User: The target is a flowering-plant RlpA-like double-psi beta-barrel domain-containing protein: MAASSPSGTLTCAGTAYPTCSPPVSSSTAALLTLNDFSEGGDGGGPSECDESYHANTERVVVLSIGWYAGGSRCGKMINITASNGRKMTVKVVDECDSRNGCDPGHAGQPPCRNNIVDGSKAVWEALGLNQDLGVVPITWSMA

The starting minibinder is: SEEEFERKKREALGRMRGLIYQMGLDEYAEEILERAREEIRRKGVTDLNQRELVAMVFRLAAEVEAER

Structure prediction before any mutation:
């Protein structure tokens, strides 16, 4: 019965951002966003789980800090269900953004909010989602 | 071409929407995106990488918040 996420907040520019994510369930509500995890895509350094960049053709996701749970979900597979009814299974490779507040490498970007699944282009394509939407609600569970 | 510019503009704005929601700024999303759309149109620049998109969102968000 270990805690499912780290507790606390991170501060960026005087604003506190919660790092505890909602509990994981068989149908965990999240927001799916889109990112470029390739080398030169400027989404940051290589993924924490495997110290590798991932091409936009690879199906990979990054989780909010609380769901990443200190790396406990590294390499694990999750099931995503989109609102259009499409489903996929995909590997977790990283956490979303900085654990130490504002990220100077990305213009002071604050930490990701605590309910994000950040997916590659291939994930959006596999789910049949229009990338111009930029953010869509999903549910997810551990595979 | 004008079609390519419009397509790339839609893509940039979509990626910016995702970043806005990641930052917890969804309450201000439409104001931020309206300013971004005008800036992209005015400057004619659509080849923005992730770092540049983040910088634009953060800057516009600060402007929107300062005016409230």
């Amino acid at each position: 019965m270990a805690a499912s996420s780290p507790s606390g907040t991170l501060t960026c520019a005087g604003t506190a951002y919660p790092t505890c994510s909602p509990p994981v369930s068989s149908s965990t509500a999240a927001l799916l966003t889109l990112n470029d995890f390739s080398e030169g895509g400027d989404g940051g350094g290589p993924s924490e789980c495997d110290e590798s960049y991932h091409a936009n053709t690879e199906r990979v996701v990054v989780l909010s800090i609380g769901w990443y749970a200190g790396g406990s979900r590294c390499g694990k597979m999750i099931n995503i269900t989109a609102s259009n009814g499409r489903k996929m299974t995909v590997k977790v490779v990283d956490e979303c953004d900085s654990r130490n507040g504002c990220d100077p490498g990305h213009a002071g970007q604050p930490p990701c909010r605590n309910n994000i699944v950040d997916g590659s282009k291939a994930v959006w394509e596999a789910l049949g989602l229009n990338q111009d939407l930029g953010v869509v609600p999903i549910t997810w569970s551990m595979a | 071409s004008e079609e390519e510019f419009e397509r790339k503009k839609r893509e940039a704005l979509g990626r910016m929407r995702g970043l806005i929601y990641q930052m917890g700024l969804d309450e201000y999303a439409e104001e931020i995106l309206e300013r971004a759309r005008e800036e992209i149109r005015r400057k004619g620049v659509t080849d923005l990488n992730q770092r540049e998109l983040v910088a634009m969102v953060f800057r516009l968000a600060a402007e929107v918040e300062a005016e409230r």

Where do they meet?

Expert: The binder's first helix crosses the target's strands near Thr33 and Val135, while its third faces loops carrying Asp42, Gln109 and Pro110. All structures and outcomes here are computed, not measured. Swapped residues are always the binder's, and their partners the target's.

User: What about arginine 10 to lysine, glycine 14 to methionine, arginine 15 to tyrosine and arginine 51 to leucine?

Expert: Arg10 and Arg51 form salt bridges with Asp132 and Asp42; the others barely reach the target. Predicted binding is much weaker, with no reliable pose. Disturbing both bridges may contribute.

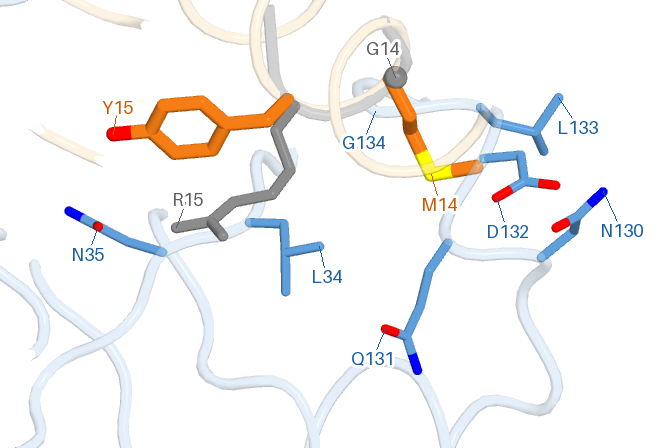
Met14 and Tyr15 overlaid on the earlier pose near target Asp132 and Leu34, with old side chains gray, new ones orange and target residues blue. Here and below, any dashes link polar atoms that lie close in one sampled model; some don't hold up in repeat predictions, and the text doesn't count them.

User: Glutamate 11 to aspartate, arginine 17 to leucine, phenylalanine 58 to tyrosine?

Expert: Glu11 grazes Asp132, Arg17 rests on Val135, and Phe58 on Pro110. The predicted effect is strongly negative. Asp11 pairs with Lys121, Leu17 meets Gly134 and Val135, and Tyr58 hydrogen-bonds to Gly108's backbone, none of which explains the drop.

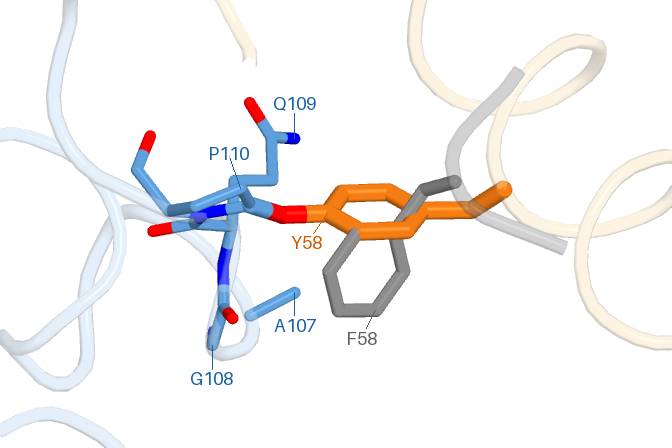
Tyr58 beside target Gly108 and Pro110.

User: Arginine 10 to lysine, glycine 14 to glutamate, alanine 55 to glutamate?

Expert: Arg10 holds Asp132, Gly14 lies near it, and Ala55 skims Ala107. Predicted binding weakens sharply, leaving no dependable pose. Glu14 may repel Asp132.

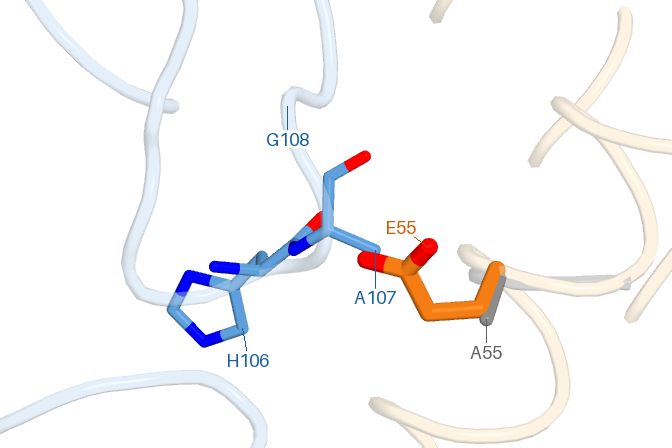
Glu55 overlaid on the earlier pose near target Ala107.

User: Arginine 10 to asparagine, arginine 15 to lysine, arginine 17 to serine, glycine 18 to leucine?

Expert: Arg10 and Arg17 engage Asp132 and Val135; Arg15 brushes Leu34, and Gly18 brushes Thr33. Predicted binding is far weaker and the pose uncertain. Asparagine cannot form a salt bridge, and leucine may crowd the strand.

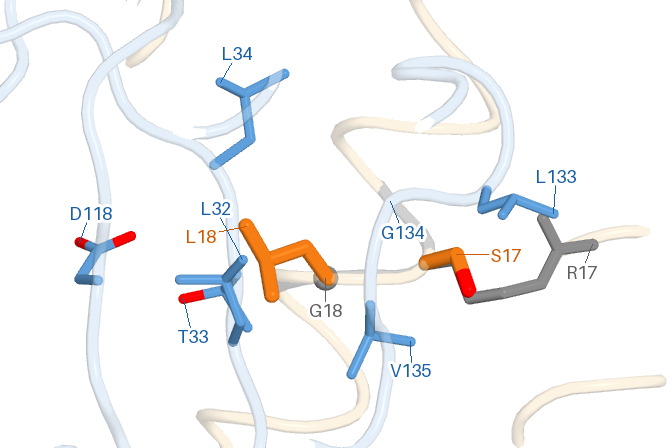
Ser17 and Leu18 overlaid on the earlier pose near target Thr33 and Val135.

User: Glycine 18 to leucine, tyrosine 21 to valine, glycine 24 to aspartate?

Expert: Gly18 faces Thr33, Tyr21 covers Leu31 and Val135, and Gly24 has no partner. The predicted effect is heavily negative, without a trustworthy pose. Valine probably covers less of that hydrophobic patch.

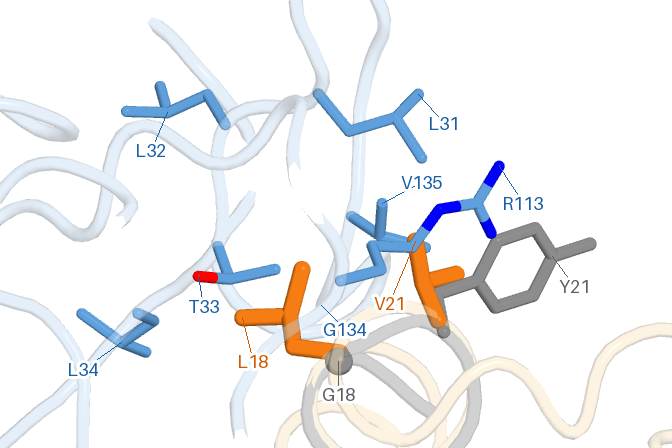
Val21 and Leu18 overlaid on the earlier pose near target Leu31 and Thr33.

User: Glutamate 11 to aspartate, alanine 55 to aspartate, phenylalanine 58 to threonine?

Expert: Glu11 and Ala55 make glancing contacts; Phe58 leans on Pro110. Predicted binding falls steeply, and no clear pose emerges. An acid may sit poorly beside nonpolar Ala107.

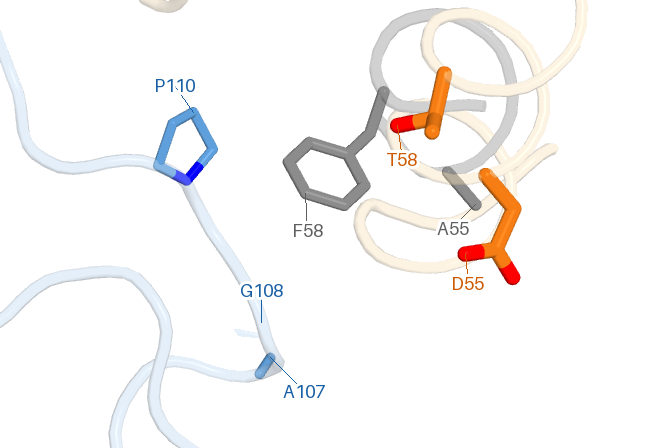
Thr58 and Asp55 near target Pro110 and Ala107.

User: Glutamate 11 to lysine, arginine 15 to glutamine, arginine 17 to tyrosine, glutamine 50 to methionine?

Expert: Arg17 touches Val135 and Gln50 hydrogen-bonds to Asn35; the others hardly engage. Predicted binding is much weaker, with placement unresolved. Methionine's lack of polarity may matter.

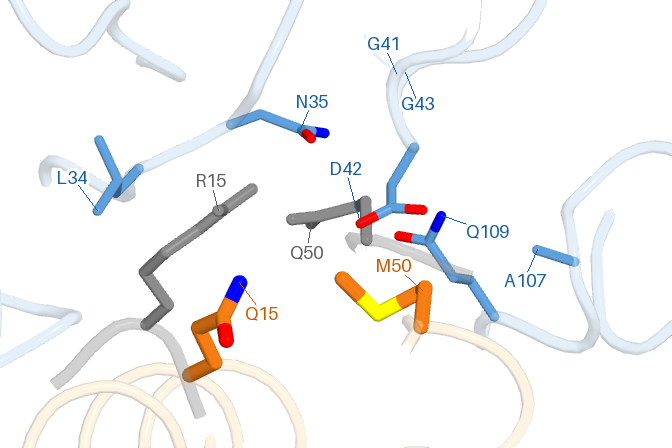
Met50 and Gln15 near target Asn35 and Asp42.

User: Glycine 18 to glutamine, glutamine 22 to glutamate, glutamine 50 to tyrosine, valine 54 to glycine?

Expert: Gly18 skims Thr33, Gln22 hydrogen-bonds to Thr33 and Asp118, Gln50 to Asn35, and Val54 touches Gln109. The predicted effect is strongly negative, with no credible pose. Glu22 plausibly repels Asp118.

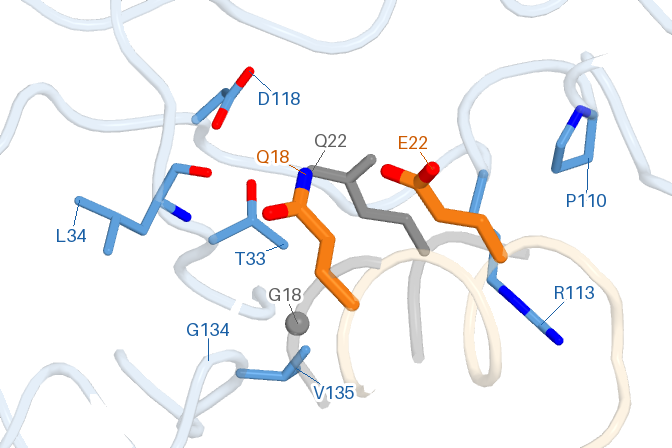
Glu22 and Gln18 near target Thr33 and Asp118.

User: Glycine 18 to alanine, glycine 24 to alanine, asparagine 49 to arginine, alanine 55 to valine?

Expert: Only Asn49 has a firm partner, Asp42. Predicted binding is essentially unchanged, so the start remains the running best. Ala18 meets Thr33 and Gly134, and Ala24 meets Arg113, perhaps offsetting the Asp42 bonds lost at binder positions 49 and 51.

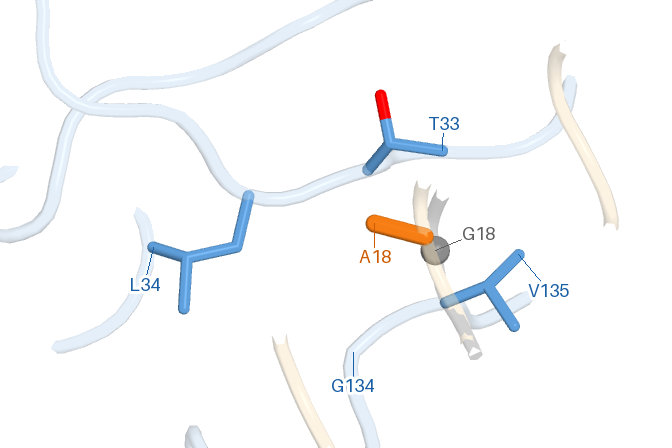
Ala18 beside target Thr33 and Gly134.

User: Glycine 14 to arginine, arginine 17 to lysine, glycine 18 to proline?

Expert: The glycines skim Gly134, and Arg17 lies on Val135. The predicted effect is neutral. Compact Pro18 nestles against Thr33, Leu34 and Gly134, and Lys17 bonds to Leu133's backbone. These gains may be cancelled as Arg14 approaches like-charged Lys121 and binder Arg10 loses its bridge.

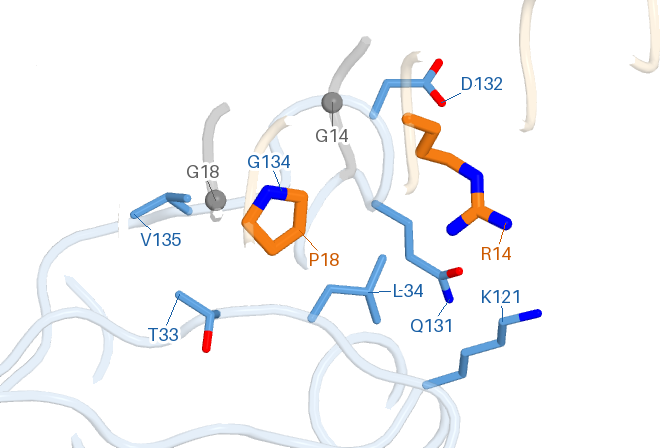
Pro18 and Arg14 near target Thr33 and Lys121.

User: Glycine 14 to arginine, aspartate 47 to glutamate, methionine 56 to phenylalanine, glutamate 63 to glutamine?

Expert: Only Gly14 even grazes the target. Predicted binding is far weaker. Arg14 lies against Leu34, Gln131 and Asp132, while binder Gln22 trades Asp118 for Gln109. Arg14 is tolerated in the previous step, so the cause is unclear.

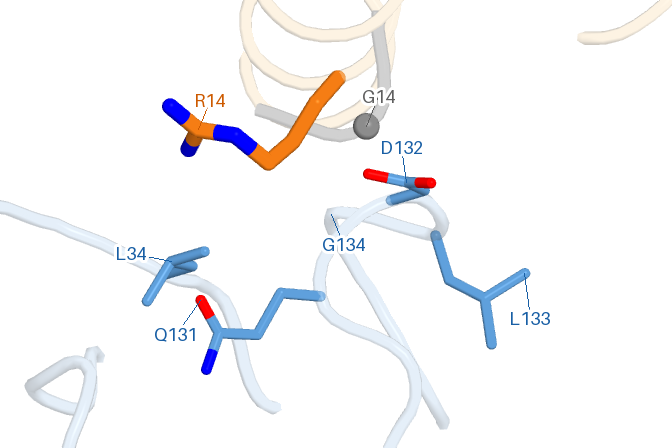
Arg14 beside target Leu34, Gln131 and Asp132.

User: Glycine 14 to phenylalanine, arginine 15 to glutamine, arginine 17 to lysine?

Expert: Gly14 and Arg15 brush Asp132 and Leu34; Arg17 touches Val135. Predicted binding drops greatly, and the pose is undetermined. A rigid ring may not fit at 14.

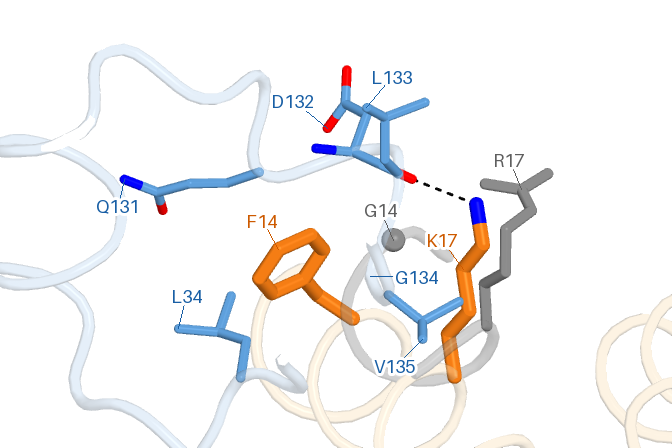
Phe14 and Lys17 near target Asp132 and Val135.

User: Leucine 48 to phenylalanine, glutamine 50 to arginine, leucine 53 to lysine?

Expert: Gln50 contacts Asn35, Asp42 and Gly43; neither leucine has a partner. Predicted binding is stronger, making this the running best. Arg50 bonds to Asp42's backbone and touches Ala107, while Phe48 stays free. Binder Lys53 and Arg15 now bridge to Asp42, replacing Arg51. Positive charge likely suits this acidic loop.

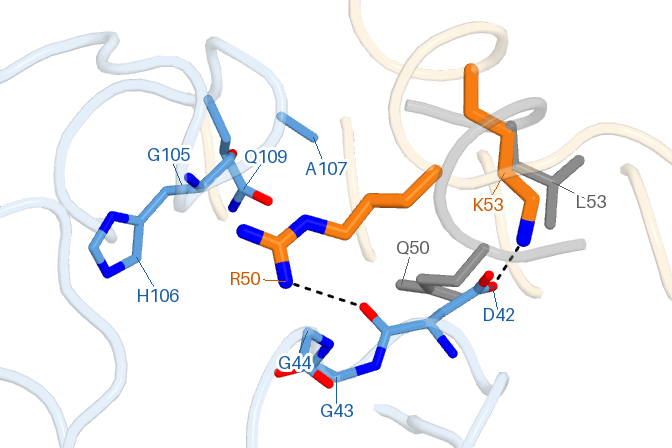
Arg50 and Lys53 around target Asp42 and Ala107.

User: Arginine 50 to leucine, lysine 53 to glutamate, phenylalanine 58 to tyrosine?

Expert: Arg50 and Lys53 hold Asp42; Phe58 touches Pro110. The predicted effect is severely negative. Leu50 shifts to Asp36, Gly41 and Gly43, Tyr58 bonds to Gly108, and Glu53 finds nothing. Binder Arg15 also releases Asp42, so lost charge pairing is a likely cause.

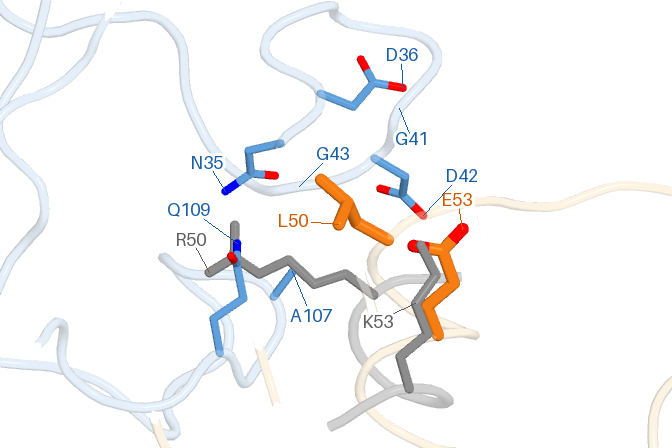
Leu50 and Glu53 near target Asp36 and Asp42.

User: Alanine 12 to valine, glycine 14 to alanine, phenylalanine 58 to lysine, alanine 62 to proline?

Expert: Gly14 grazes Asp132 and Phe58 rests on Pro110; the alanines are free. The predicted effect is positive, and these swaps join the running best. Ala14 fits against Asp132 and Lys58 bonds to Gly108's backbone, while Val12 and Pro62 touch no target residue. Ala14 may fill a small gap; Tyr58 also reaches Gly108, so that bond alone hardly explains the gain.

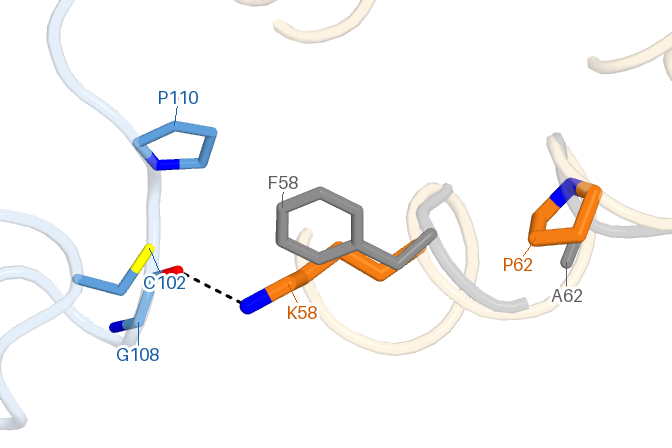
Lys58 and Pro62 with target Cys102, Gly108 and Pro110.

User: Lysine 9 to glutamate, glutamate 63 to glutamine, glutamate 65 to lysine?

Expert: None touches the target. Predicted binding holds level, and the running best stays. The replacements make no contact either, which probably explains it.

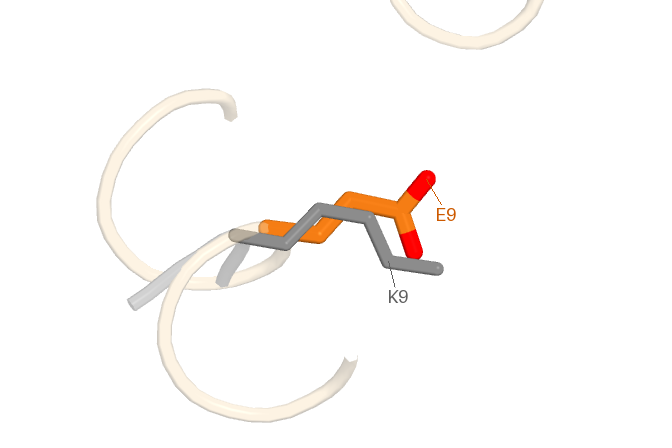
Glu9, with no target residue close enough to draw.

User: Arginine 17 to valine, asparagine 49 to tyrosine, arginine 50 to asparagine, lysine 53 to tyrosine?

Expert: Arg17 now bonds to the Asp132 and Leu133 backbones, Asn49 grazes Asp42, Arg50 links Asp42, His106 and Gln109, and Lys53 bridges to Asp42. Predicted binding is much weaker. Val17 touches Gly134 and Val135, Tyr49 nothing, and Asn50 only Gly41, while Tyr53 hydrogen-bonds to Asp42. Losing long, positive side chains probably unravels the network.

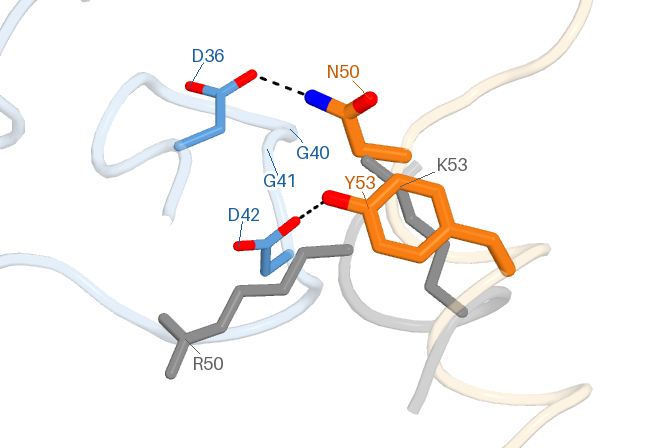
Asn50 and Tyr53 near target Gly41 and Asp42, with the old binder overlaid on the new pose.

User: Which design is best overall, and what does this target want?

Expert: The design carrying Val12, Ala14, Phe48, Arg50, Lys53, Lys58 and Pro62, whose predicted binding is far stronger than the start's: SEEEFERKKREVLARMRGLIYQMGLDEYAEEILERAREEIRRKGVTDFNRREKVAMVKRLAPEVEAER

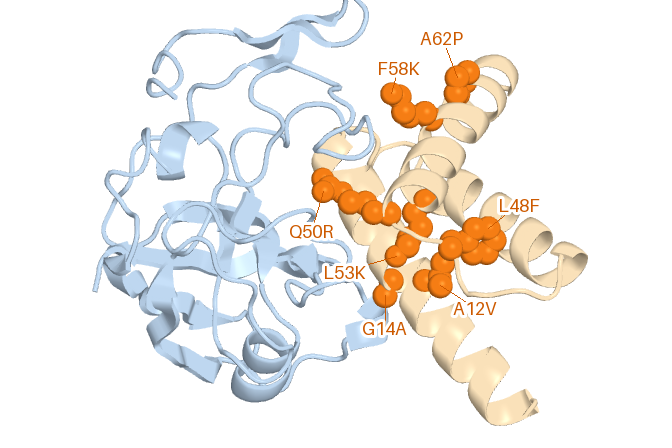
The whole final complex, target pale blue and binder pale orange, with changed side chains as orange spheres.

The predictions favor positive side chains around the target's acids: binder Arg15, Arg50 and Lys53 at Asp42, and Arg10 at Asp132. They also favor long hydrogen-bond donors, Arg17 and Lys58, reaching the target's backbone. Centrally, binder Tyr21 covers Val135, Gln22 bonds to Thr33 and Gln109, and Asp26 pairs with Arg113, while Met23 and Val54 rest on Pro110 and Gln109. Binder position 18 seems to need a compact residue, and alanine suits 14.

They disfavor leucine or glutamine at 18, acids at 22 or 55, and removing the positive charges at 50 and 53. Every step changes several residues, so these single-position preferences remain inferences.